Reading an acylphosphatase surface through antibody substitutions

A lysine close to the tail end of the target chain is the most distinctive residue of this site: it reaches into the seam between the two antibody chains, and both of them touch it. The target is a bacterial acylphosphatase, a small enzyme of the family that hydrolyses acyl phosphates. The binder is an antibody Fv, made of a VH and a VL chain. Every structure and every outcome below is a computer prediction, and none has been tested at the bench.

Target sequence: MKHINIRITGKVQGVSFRATTKAIADQMSVRGIVRNEKDGTLYLEAEGDEASLEVFEEWCHEGPDRAKIETVEVTPGEMKNYRNFEIIKR

Starting binder, VH then VL: VH: QVQLQQSGAELARPGASVKLSCKASGYNITSYYTNWVKQRTGQGLEWIGEIATLIDLIYYNEKFKGKATLTADKSSSTAYMQLSSLTSEDSAVYFCTRKALFVSRPDEDFDYWGQGTLVTVSA VL: QAVVTQESALTTSPGETVTLTCRSSTGAITTSNYANWVQEKPDHLFTGLIGGTSNRIPGVPARFSGSLIGDKAALTITGAQTEDEAIYFCALLYIDYVVFGGGTKLTVL

Predicted starting complex, target first:
């Protein structure tokens, strides 16, 4: 089980990214959070086994059809032991 | 039973600081924002800010940046607000209230409130 | 930052339907603003009523409902009761702040 932090830049808000990401995470048993940031970026935390996190990271590079992804920055982080994958209320 | 228990009334002089507490029971504070709200006599509500320790977020109303400082202690389930450089404008009742962190909890926003803490700033 | 505006006061009678509204200075209120409604009774007794635009908080009477009407958020009390006399605040969520409206004093005569 590992924890990664992800920041995605580009046209990534208002394109169903958060909802689609939750659906993908739930299918992969990836836990964590997703939220919009004021600067227009998308911030995620993901926890899972290495194989699941590799697939999840590939999703972040692809995104939903209406997204235009410029960068995907991934850094390791400490486990928070999220019980589910959740969209942060904003 | 969800409960937010606030600290007792504060009497302070101009220029001093006070630290208010809000102890949460009956729920896990890490899955919620703890919000702080100001109410002056005969006035509406002013949002001061919120803190969510699970995701390391603190947001402030711009009006209260430099005035209020929000912290929390997960082990004691207690949120704190420090008010600094007090003036008569800071005399008010201050409330804590919770807001669900997750979209999956749509009916747990501002549902429970603390009883309020009166702060009186006098010369 | 947004300014949130509510009616200052409204008067109704027991059994009547009354609608309180909440408007944002930044434009139409959407479900992304997670409109909330909170009741204040004497002395500083605050109780949440509605969260996320229309979700009734557990224990709140069914006569209270939340919705979007045009550009505004709305709280409707269907069949007002004398105990509904109170001050009602809406709150709107924005990406990094929350704004409370000025409050509506509801009188039930």
């Amino acid at each position: 089980m590992k924890h990664i932090n992800i920041r995605i830049t580009g046209k990534v808000q208002g394109v169903s990214f958060r909802a689609t990401t939750k659906a993908i995470a739930d299918q992969m048993s990836v836990r964590g959070i997703v939220r919009n940031e004021k600067d227009g970026t998308l911030y995620l935390e993901a926890e899972g086994d290495e194989a699941s996190l590799e697939v999840f990271e590939e999703w972040c590079h692809e995104g939903p059809d209406r997204a235009k992804i410029e960068t995907v920055e991934v850094t390791p982080g400490e486990m928070k032991n999220y019980r589910n994958f959740e969209i942060i209320k904003r | 039973q969800v409960q937010l228990q606030q600290s007792g009334a504060e009497l302070a002089r101009p220029g001093a600081s006070v630290k208010l507490s809000c102890k949460a029971s009956g729920y896990n504070i890490t899955s919620y924002y703890t919000n702080w709200v100001k109410q002056r006599t005969g006035q509406g509500l002013e949002w001061i800010g919120e803190i969510a320790t699970l995701i390391d977020l603190i947001y402030y109303n711009e009006k209260f940046k430099g005035k209020a400082t929000l912290t929390a202690d997960k082990s004691s389930s207690t949120a704190y607000m420090q008010l600094s450089s007090l003036t008569s404008e800071d005399s008010a009742v201050y409330f804590c209230t919770r807001k669900a962190l997750f979209v999956s909890r749509p009916d747990e926003d501002f549902d429970y409130w603390g009883q309020g803490t009166l702060v009186t700033v006098s010369a | 930052q947004a300014v949130v505006t509510q009616e200052s006061a409204l008067t109704t009678s027991p059994g009547e339907t009354v609608t309180l509204t909440c408007r944002s200075s930044t434009g139409a209120i959407t479900t992304s603003n997670y409109a909330n409604w909170v009741q204040e009774k004497p002395d500083h007794l605050f109780t949440g009523l509605i969260g996320g635009t229309s979700n009734r908080i557990p224990g709140v009477p069914a006569r209270f409902s939340g919705s979007l009407i045009g550009d505004k958020a709305a709280l409707t009390i269907t069949g007002a009761q004398t105990e509904d006399e109170a001050i009602y605040f809406c709150a709107l969520l924005y990406i990094d702040y929350v704004v409370f409206g000025g409050g509506t004093k509801l009188t039930v005569l």

Residues are counted sequentially along each chain as shown. Binder residues always carry VH or VL; residues without a prefix belong to the target. The lysine is Lys89. Around it the site is strongly basic, with Arg35, Lys38, Lys80 and Arg90, but it also has a greasy patch, Ile33 and Ile88, and an acidic residue, Glu86. In the starting design, VH CDR-H2 covers Arg35, Lys80 and the isoleucines, CDR-H3 runs along residues 86 to 89, and the VL loops close over Lys38, Lys89 and Arg90. The starting design is the first reference, and each mutant is compared with the reference of its moment.

Two acidic residues sit at the edges of the site, VH Asp56 in CDR-H2 and VL Asp96 in CDR-L3. What happens with VH Asp56→Glu + VL Asp96→Tyr? The mutant comes out far behind in the prediction, and the reference stays. Before the change, VH Asp56 forms a salt bridge with Lys80, and VL Asp96 forms one with Lys38. Afterwards the model settles on no reliable placement for either new side chain. Tyrosine has no charge to offer Lys38, which may contribute; glutamate keeps its charge, so its share in the result is unclear.

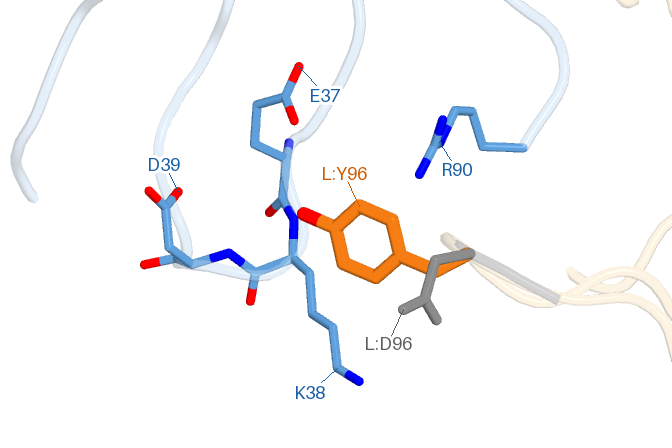
VL Asp96→Tyr laid onto the earlier design's pose, near Glu37, Lys38, Asp39 and Arg90, with the old side chain in gray, the new one in orange and target residues in blue. Only one of the repeated predictions is pictured each time, with dashes for its possible hydrogen bonds; the discussion ignores those that don't recur across predictions.

VH Lys99, in CDR-H3, has no steady partner on the target, and VL Ser32, in CDR-L1, only grazes Arg90. How does VH Lys99→Asp + VL Ser32→Gln fare? Predicted binding is stronger, and both substitutions are carried forward in a new reference. VH Asp99 now forms salt bridges with Lys89 and Arg90, while VL Gln32 hydrogen-bonds to Arg18. A negative charge plausibly suits this basic corner better than a positive one. The gain has a price, since VH Asp56 lets go of Lys80, and the pair cannot be split into separate credits.

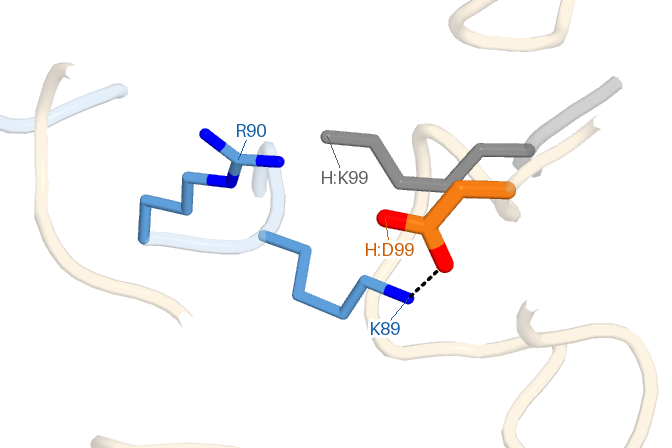
VH Lys99→Asp, with Lys89 and Arg90 of the target.

Next come two hydrophobic residues, VH Leu54 in CDR-H2 and VH Phe102 in CDR-H3. Can the site accept VH Leu54→Val + VH Phe102→Asn? The pair is predicted to be severely damaging, so neither substitution is kept. VH Leu54 rests on Tyr82 and makes a backbone hydrogen bond to Lys80; valine leaves only faint contact with both. VH Phe102 lies against Glu86 and Ile88, whereas asparagine hydrogen-bonds to Glu86 but loses Ile88. The likely problem is lost hydrophobic contact, which one polar bond does not repay.

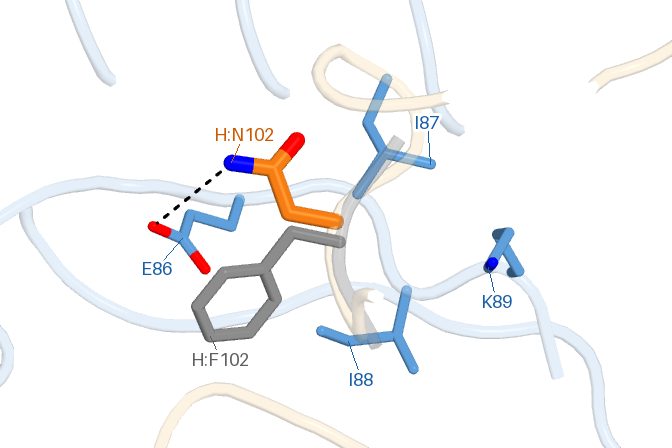
VH Phe102→Asn, with Glu86, Ile87, Ile88 and Lys89 of the target.

If VH Phe102 is valuable for its ring, is a larger ring better? Consider VH Leu101→Val + VH Phe102→Trp, neighbors in CDR-H3. This mutant underperforms in silico by a wide margin, and the reference is unchanged. Yet VH Trp102 still touches Glu86 and Ile88 and adds Ile33, while VH Val101 keeps both the contact with Ile88 and the paired backbone hydrogen bond with Lys89 that leucine had. The listed contacts do not explain the drop.

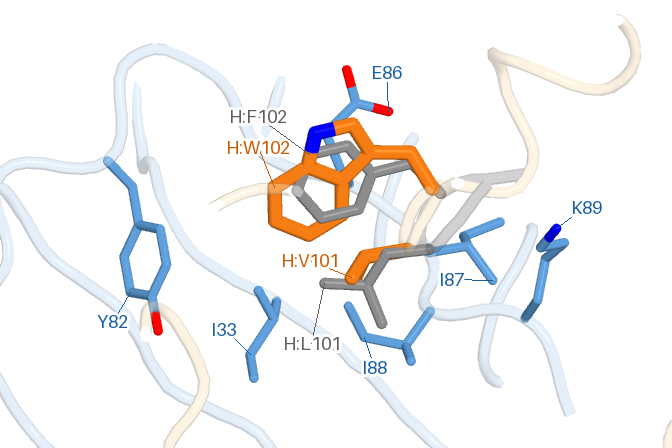
VH Leu101→Val and VH Phe102→Trp, with Ile33, Tyr82, Glu86, Ile87, Ile88 and Lys89 of the target.

VL Tyr34, in CDR-L1, leans on Lys89, and VL Val98, in CDR-L3, makes only slight contact with Arg90. Does VL Tyr34→Phe + VL Val98→Ala matter? It is predicted to be tolerated, about level with the reference, which is retained. VL Phe34 still leans on Lys89, and VL Ala98 touches Arg90 as lightly as valine did. The hydroxyl of VL Tyr34 forms no listed bond here, which may be why its removal costs little.

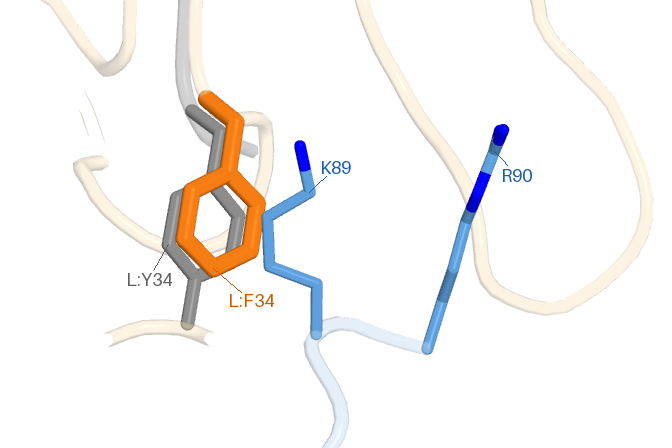
VL Tyr34→Phe, with Lys89 and Arg90 of the target.

What if the same tyrosine becomes basic, in VL Tyr34→Arg + VL Leu93→Phe? Predicted binding is weaker, and the reference holds. VL Arg34 still touches Lys89, but its positive charge now sits close to those of Lys89 and Arg90. In CDR-L3, VL Leu93 covers both of these residues, while phenylalanine covers only Arg90. VH Asp99 also loses its salt bridge with Lys89. Repulsion between like charges is a reasonable suspect, though the second substitution may share the blame.

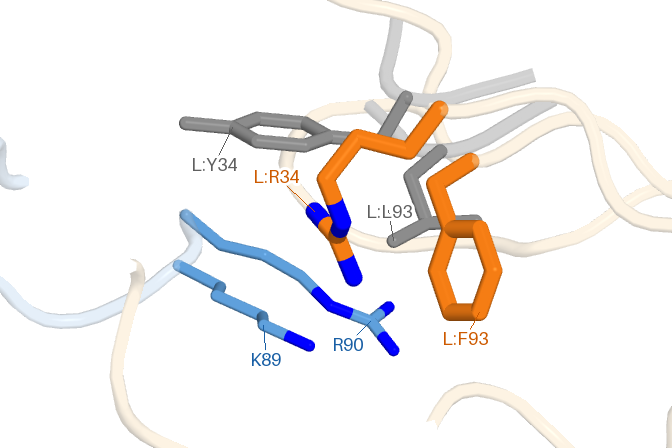
VL Tyr34→Arg and VL Leu93→Phe, with Lys89 and Arg90 of the target.

Would a neutral polar side chain do at VL 34, with an acid at the CDR-L3 edge: VL Tyr34→Gln + VL Tyr97→Asp? The mutant performs on a par with the reference in the prediction and does not replace it. VL Gln34 keeps its contact with Lys89, and VL Asp97, like the tyrosine before it, hardly meets Arg90. With these local contacts nearly unchanged, a level result is unsurprising.

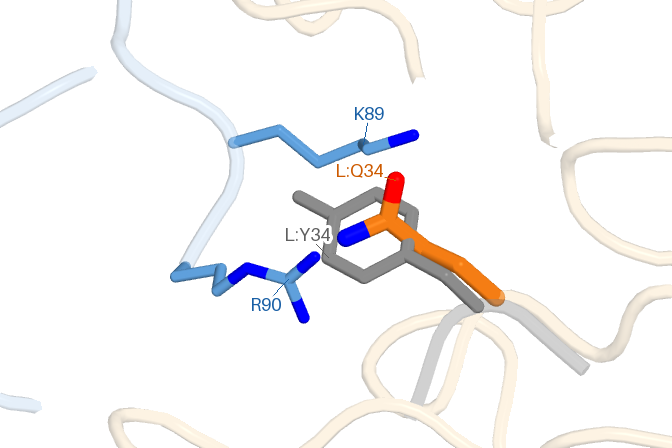
VL Tyr34→Gln, with Lys89 and Arg90 of the target.

Back in VH, can a large ring in CDR-H2 offset a small residue in CDR-H3, as in VH Leu54→Trp + VH Phe102→Ser? This mutant falls far behind in the prediction and is set aside. VH Trp54 still rests on Tyr82 but lacks the backbone hydrogen bond to Lys80. VH Ser102 hydrogen-bonds to Glu86 and gives up Ile88, and VH Leu101 leaves Ile88 too. Less hydrophobic cover over that isoleucine is a plausible cause.

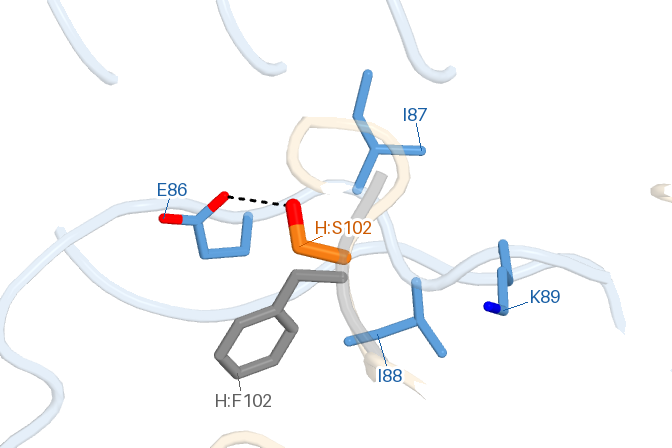
VH Phe102→Ser, with Glu86, Ile87, Ile88 and Lys89 of the target.

VH Leu101 touches Ile88 and shares paired backbone hydrogen bonds with Lys89. What does an aromatic ring do there, in VH Leu101→Phe + VL Tyr97→Arg? The pair is predicted to be damaging, and the reference remains in place. VH Phe101 preserves both contacts of the leucine. VL Arg97 loses even the slight touch on Arg90 that tyrosine had, perhaps because the two charges repel.

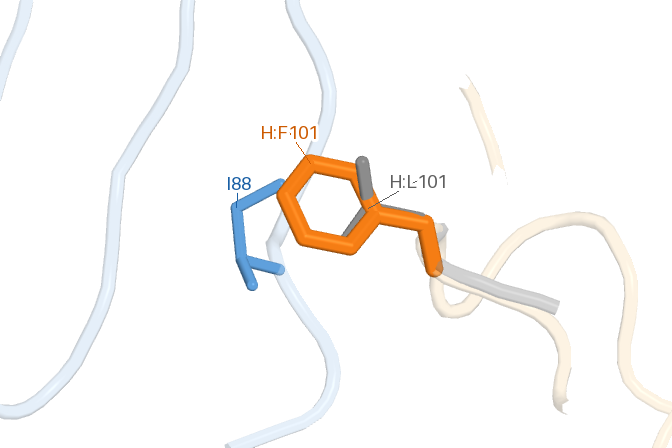
VH Leu101→Phe, with Ile88 of the target.

And if both positions carry branched aliphatic residues, VH Leu101→Val + VL Tyr34→Ile? The mutant comes out behind in the prediction, so the reference stands. Each new residue keeps the listed contacts of the old one: VH Val101 with Ile88 and Lys89, VL Ile34 with Lys89. Nearby, VL Leu93 slips off Lys89, but nothing in the contacts clearly accounts for the result.

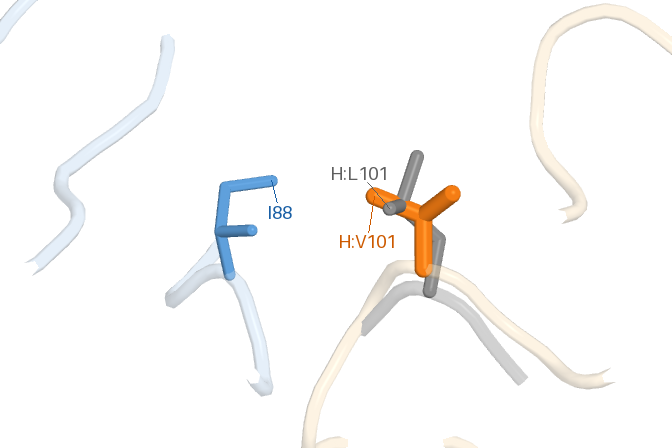
VH Leu101→Val, with Ile88 of the target.

VH Asp109, late in CDR-H3, forms a salt bridge with Lys89. What follows from VH Leu101→Val + VH Asp109→Pro? Predicted binding is weaker, and neither substitution is adopted. VH Val101 again holds its contacts, but VH Pro109 only skims Lys89. Proline has no charge to pair with the lysine, a likely part of the loss.

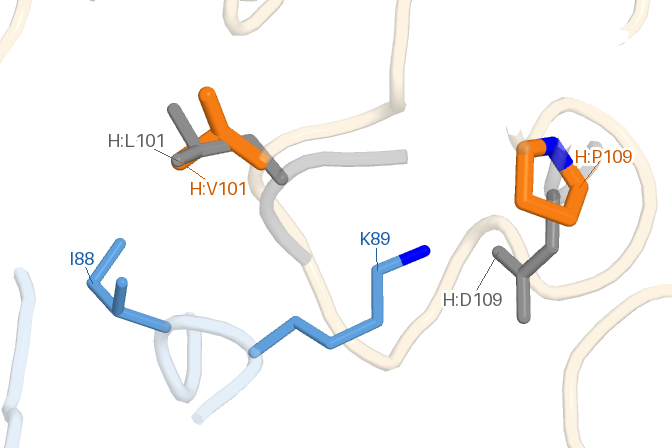
VH Leu101→Val and VH Asp109→Pro, with Ile88 and Lys89 of the target.

Now take VH Leu101→Tyr + VL Leu93→Glu, which places an acid where a greasy residue faced Lys89 and Arg90. Does it help? The mutant outperforms the reference in silico and takes its place, with both substitutions carried forward. VL Glu93 forms salt bridges with Lys89 and Arg90, a natural match of opposite charges. VH Tyr101 keeps the contacts leucine made, so its own share cannot be read from them. VH Asp56 also regains its salt bridge with Lys80.

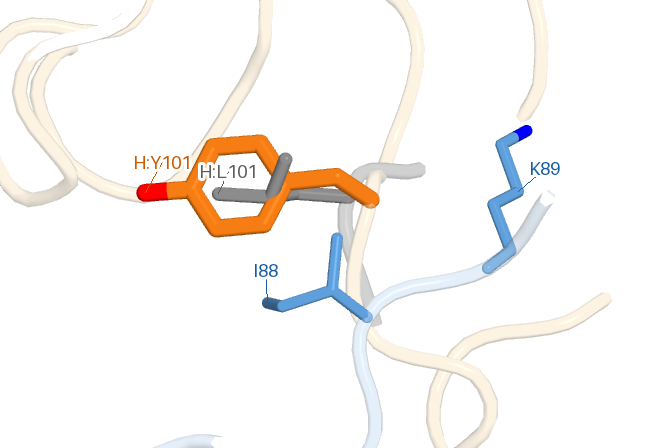
VH Leu101→Tyr, with Ile88 and Lys89 of the target.

How much does the greasy center depend on its side chains? VH Ile55→Gly + VH Phe102→Pro puts that to the question. It is predicted to be heavily damaging, and the reference is kept. VH Ile55, in CDR-H2, touches Ile33 and Ile88 and makes a backbone hydrogen bond to Arg35; VH Phe102 covers Glu86 and Ile88. Neither replacement has a trustworthy placement in the model. Both remove hydrophobic bulk, which probably hurts.

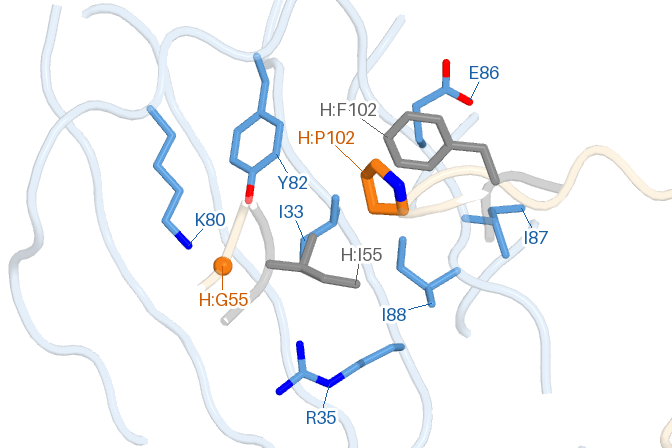
VH Ile55→Gly and VH Phe102→Pro laid onto the earlier design's pose, with Ile33, Arg35, Lys80, Tyr82, Glu86, Ile87 and Ile88 of the target.

VL Ile95, in CDR-L3, lies across Glu37, Lys38 and Arg90. What does a polar ring bring there, in VH Tyr101→Met + VL Ile95→Tyr? The pair is predicted to be advantageous, and both substitutions enter a new reference. VL Tyr95 keeps all three contacts and adds hydrogen bonds to Arg35 and to the backbone of Asn36 and Lys38. Tyrosine can cover a surface and bond to it at once, which isoleucine cannot. VH Met101 retains the contacts with Ile88 and Lys89, so its contribution stays open.

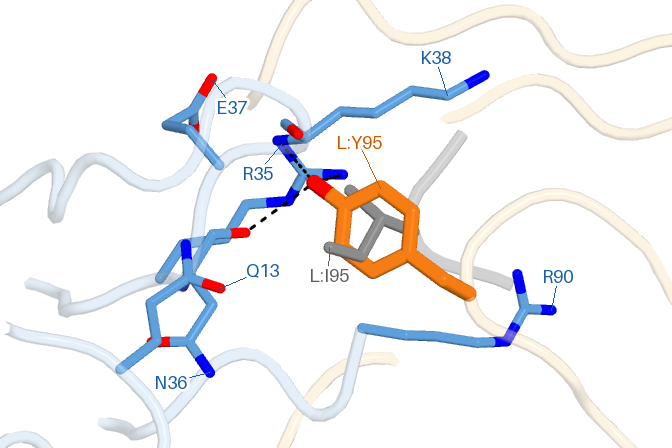
VL Ile95→Tyr, with Gln13, Arg35, Asn36, Glu37, Lys38 and Arg90 of the target.

In this reference VH Ile55 rests on Arg35, and VH Ala100, in CDR-H3, makes a backbone hydrogen bond to Lys89. Is there room for VH Ile55→Trp + VH Ala100→Thr? The mutant comes out behind in the prediction, and the reference is not replaced. VH Trp55 gains Ile33, Ile88 and a hydrogen bond to Tyr82 but leaves Arg35; VH Thr100 keeps its backbone bond. Elsewhere VH Met101 loses Ile88, and VL Tyr34 loses a hydrogen bond to the backbone of Lys89. Tryptophan's bulk may disturb its neighbors.

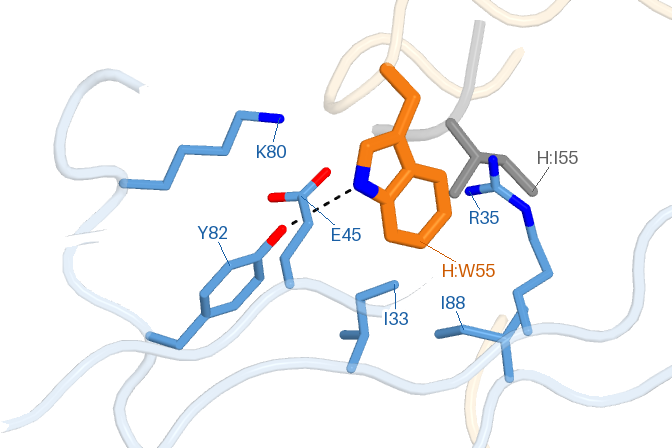
VH Ile55→Trp, with Ile33, Arg35, Glu45, Lys80, Tyr82 and Ile88 of the target.

The best design overall is therefore the reference that carries VH Lys99→Asp, VH Leu101→Met, VL Ser32→Gln, VL Leu93→Glu and VL Ile95→Tyr. Its predicted binding is much stronger than that of the starting design.

Final binder, VH then VL: VH: QVQLQQSGAELARPGASVKLSCKASGYNITSYYTNWVKQRTGQGLEWIGEIATLIDLIYYNEKFKGKATLTADKSSSTAYMQLSSLTSEDSAVYFCTRDAMFVSRPDEDFDYWGQGTLVTVSA VL: QAVVTQESALTTSPGETVTLTCRSSTGAITTQNYANWVQEKPDHLFTGLIGGTSNRIPGVPARFSGSLIGDKAALTITGAQTEDEAIYFCALEYYDYVVFGGGTKLTVL

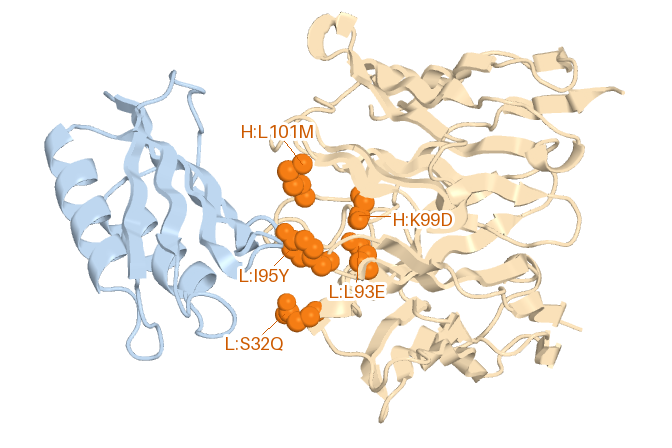
The whole final complex, with the target in pale blue, the binder in pale orange and the side chains that differ from the start as orange spheres.

What does this target want from a binder? Around Lys89 and Arg90, the predictions favor acids: VH Asp99, VH Asp109 and VL Glu93, with VL Asp96 serving Lys38. Added positive charge at VL 34 or VL 97 appears only in mutants that fall behind. Over Ile88 and Glu86, they favor phenylalanine at VH 102: asparagine, serine, tryptophan and proline all accompany large losses, though always beside a second substitution. VH Ile55 is best left alone, as both glycine and tryptophan appear in weaker mutants. VH Leu54 also looks worth keeping, but it is only ever changed together with VH Phe102. At VH 101, methionine and tyrosine occur in improved pairs, and valine and phenylalanine only in weaker ones, for reasons the contacts do not show. At VL 95, tyrosine is favored for combining cover with hydrogen bonds. VL 34 is more forgiving: phenylalanine and glutamine pass, while tyrosine stays in the best design. In short, the predictions favor acids for the basic rim, well-fitted hydrophobic side chains for the center, and caution with extra bulk or positive charge.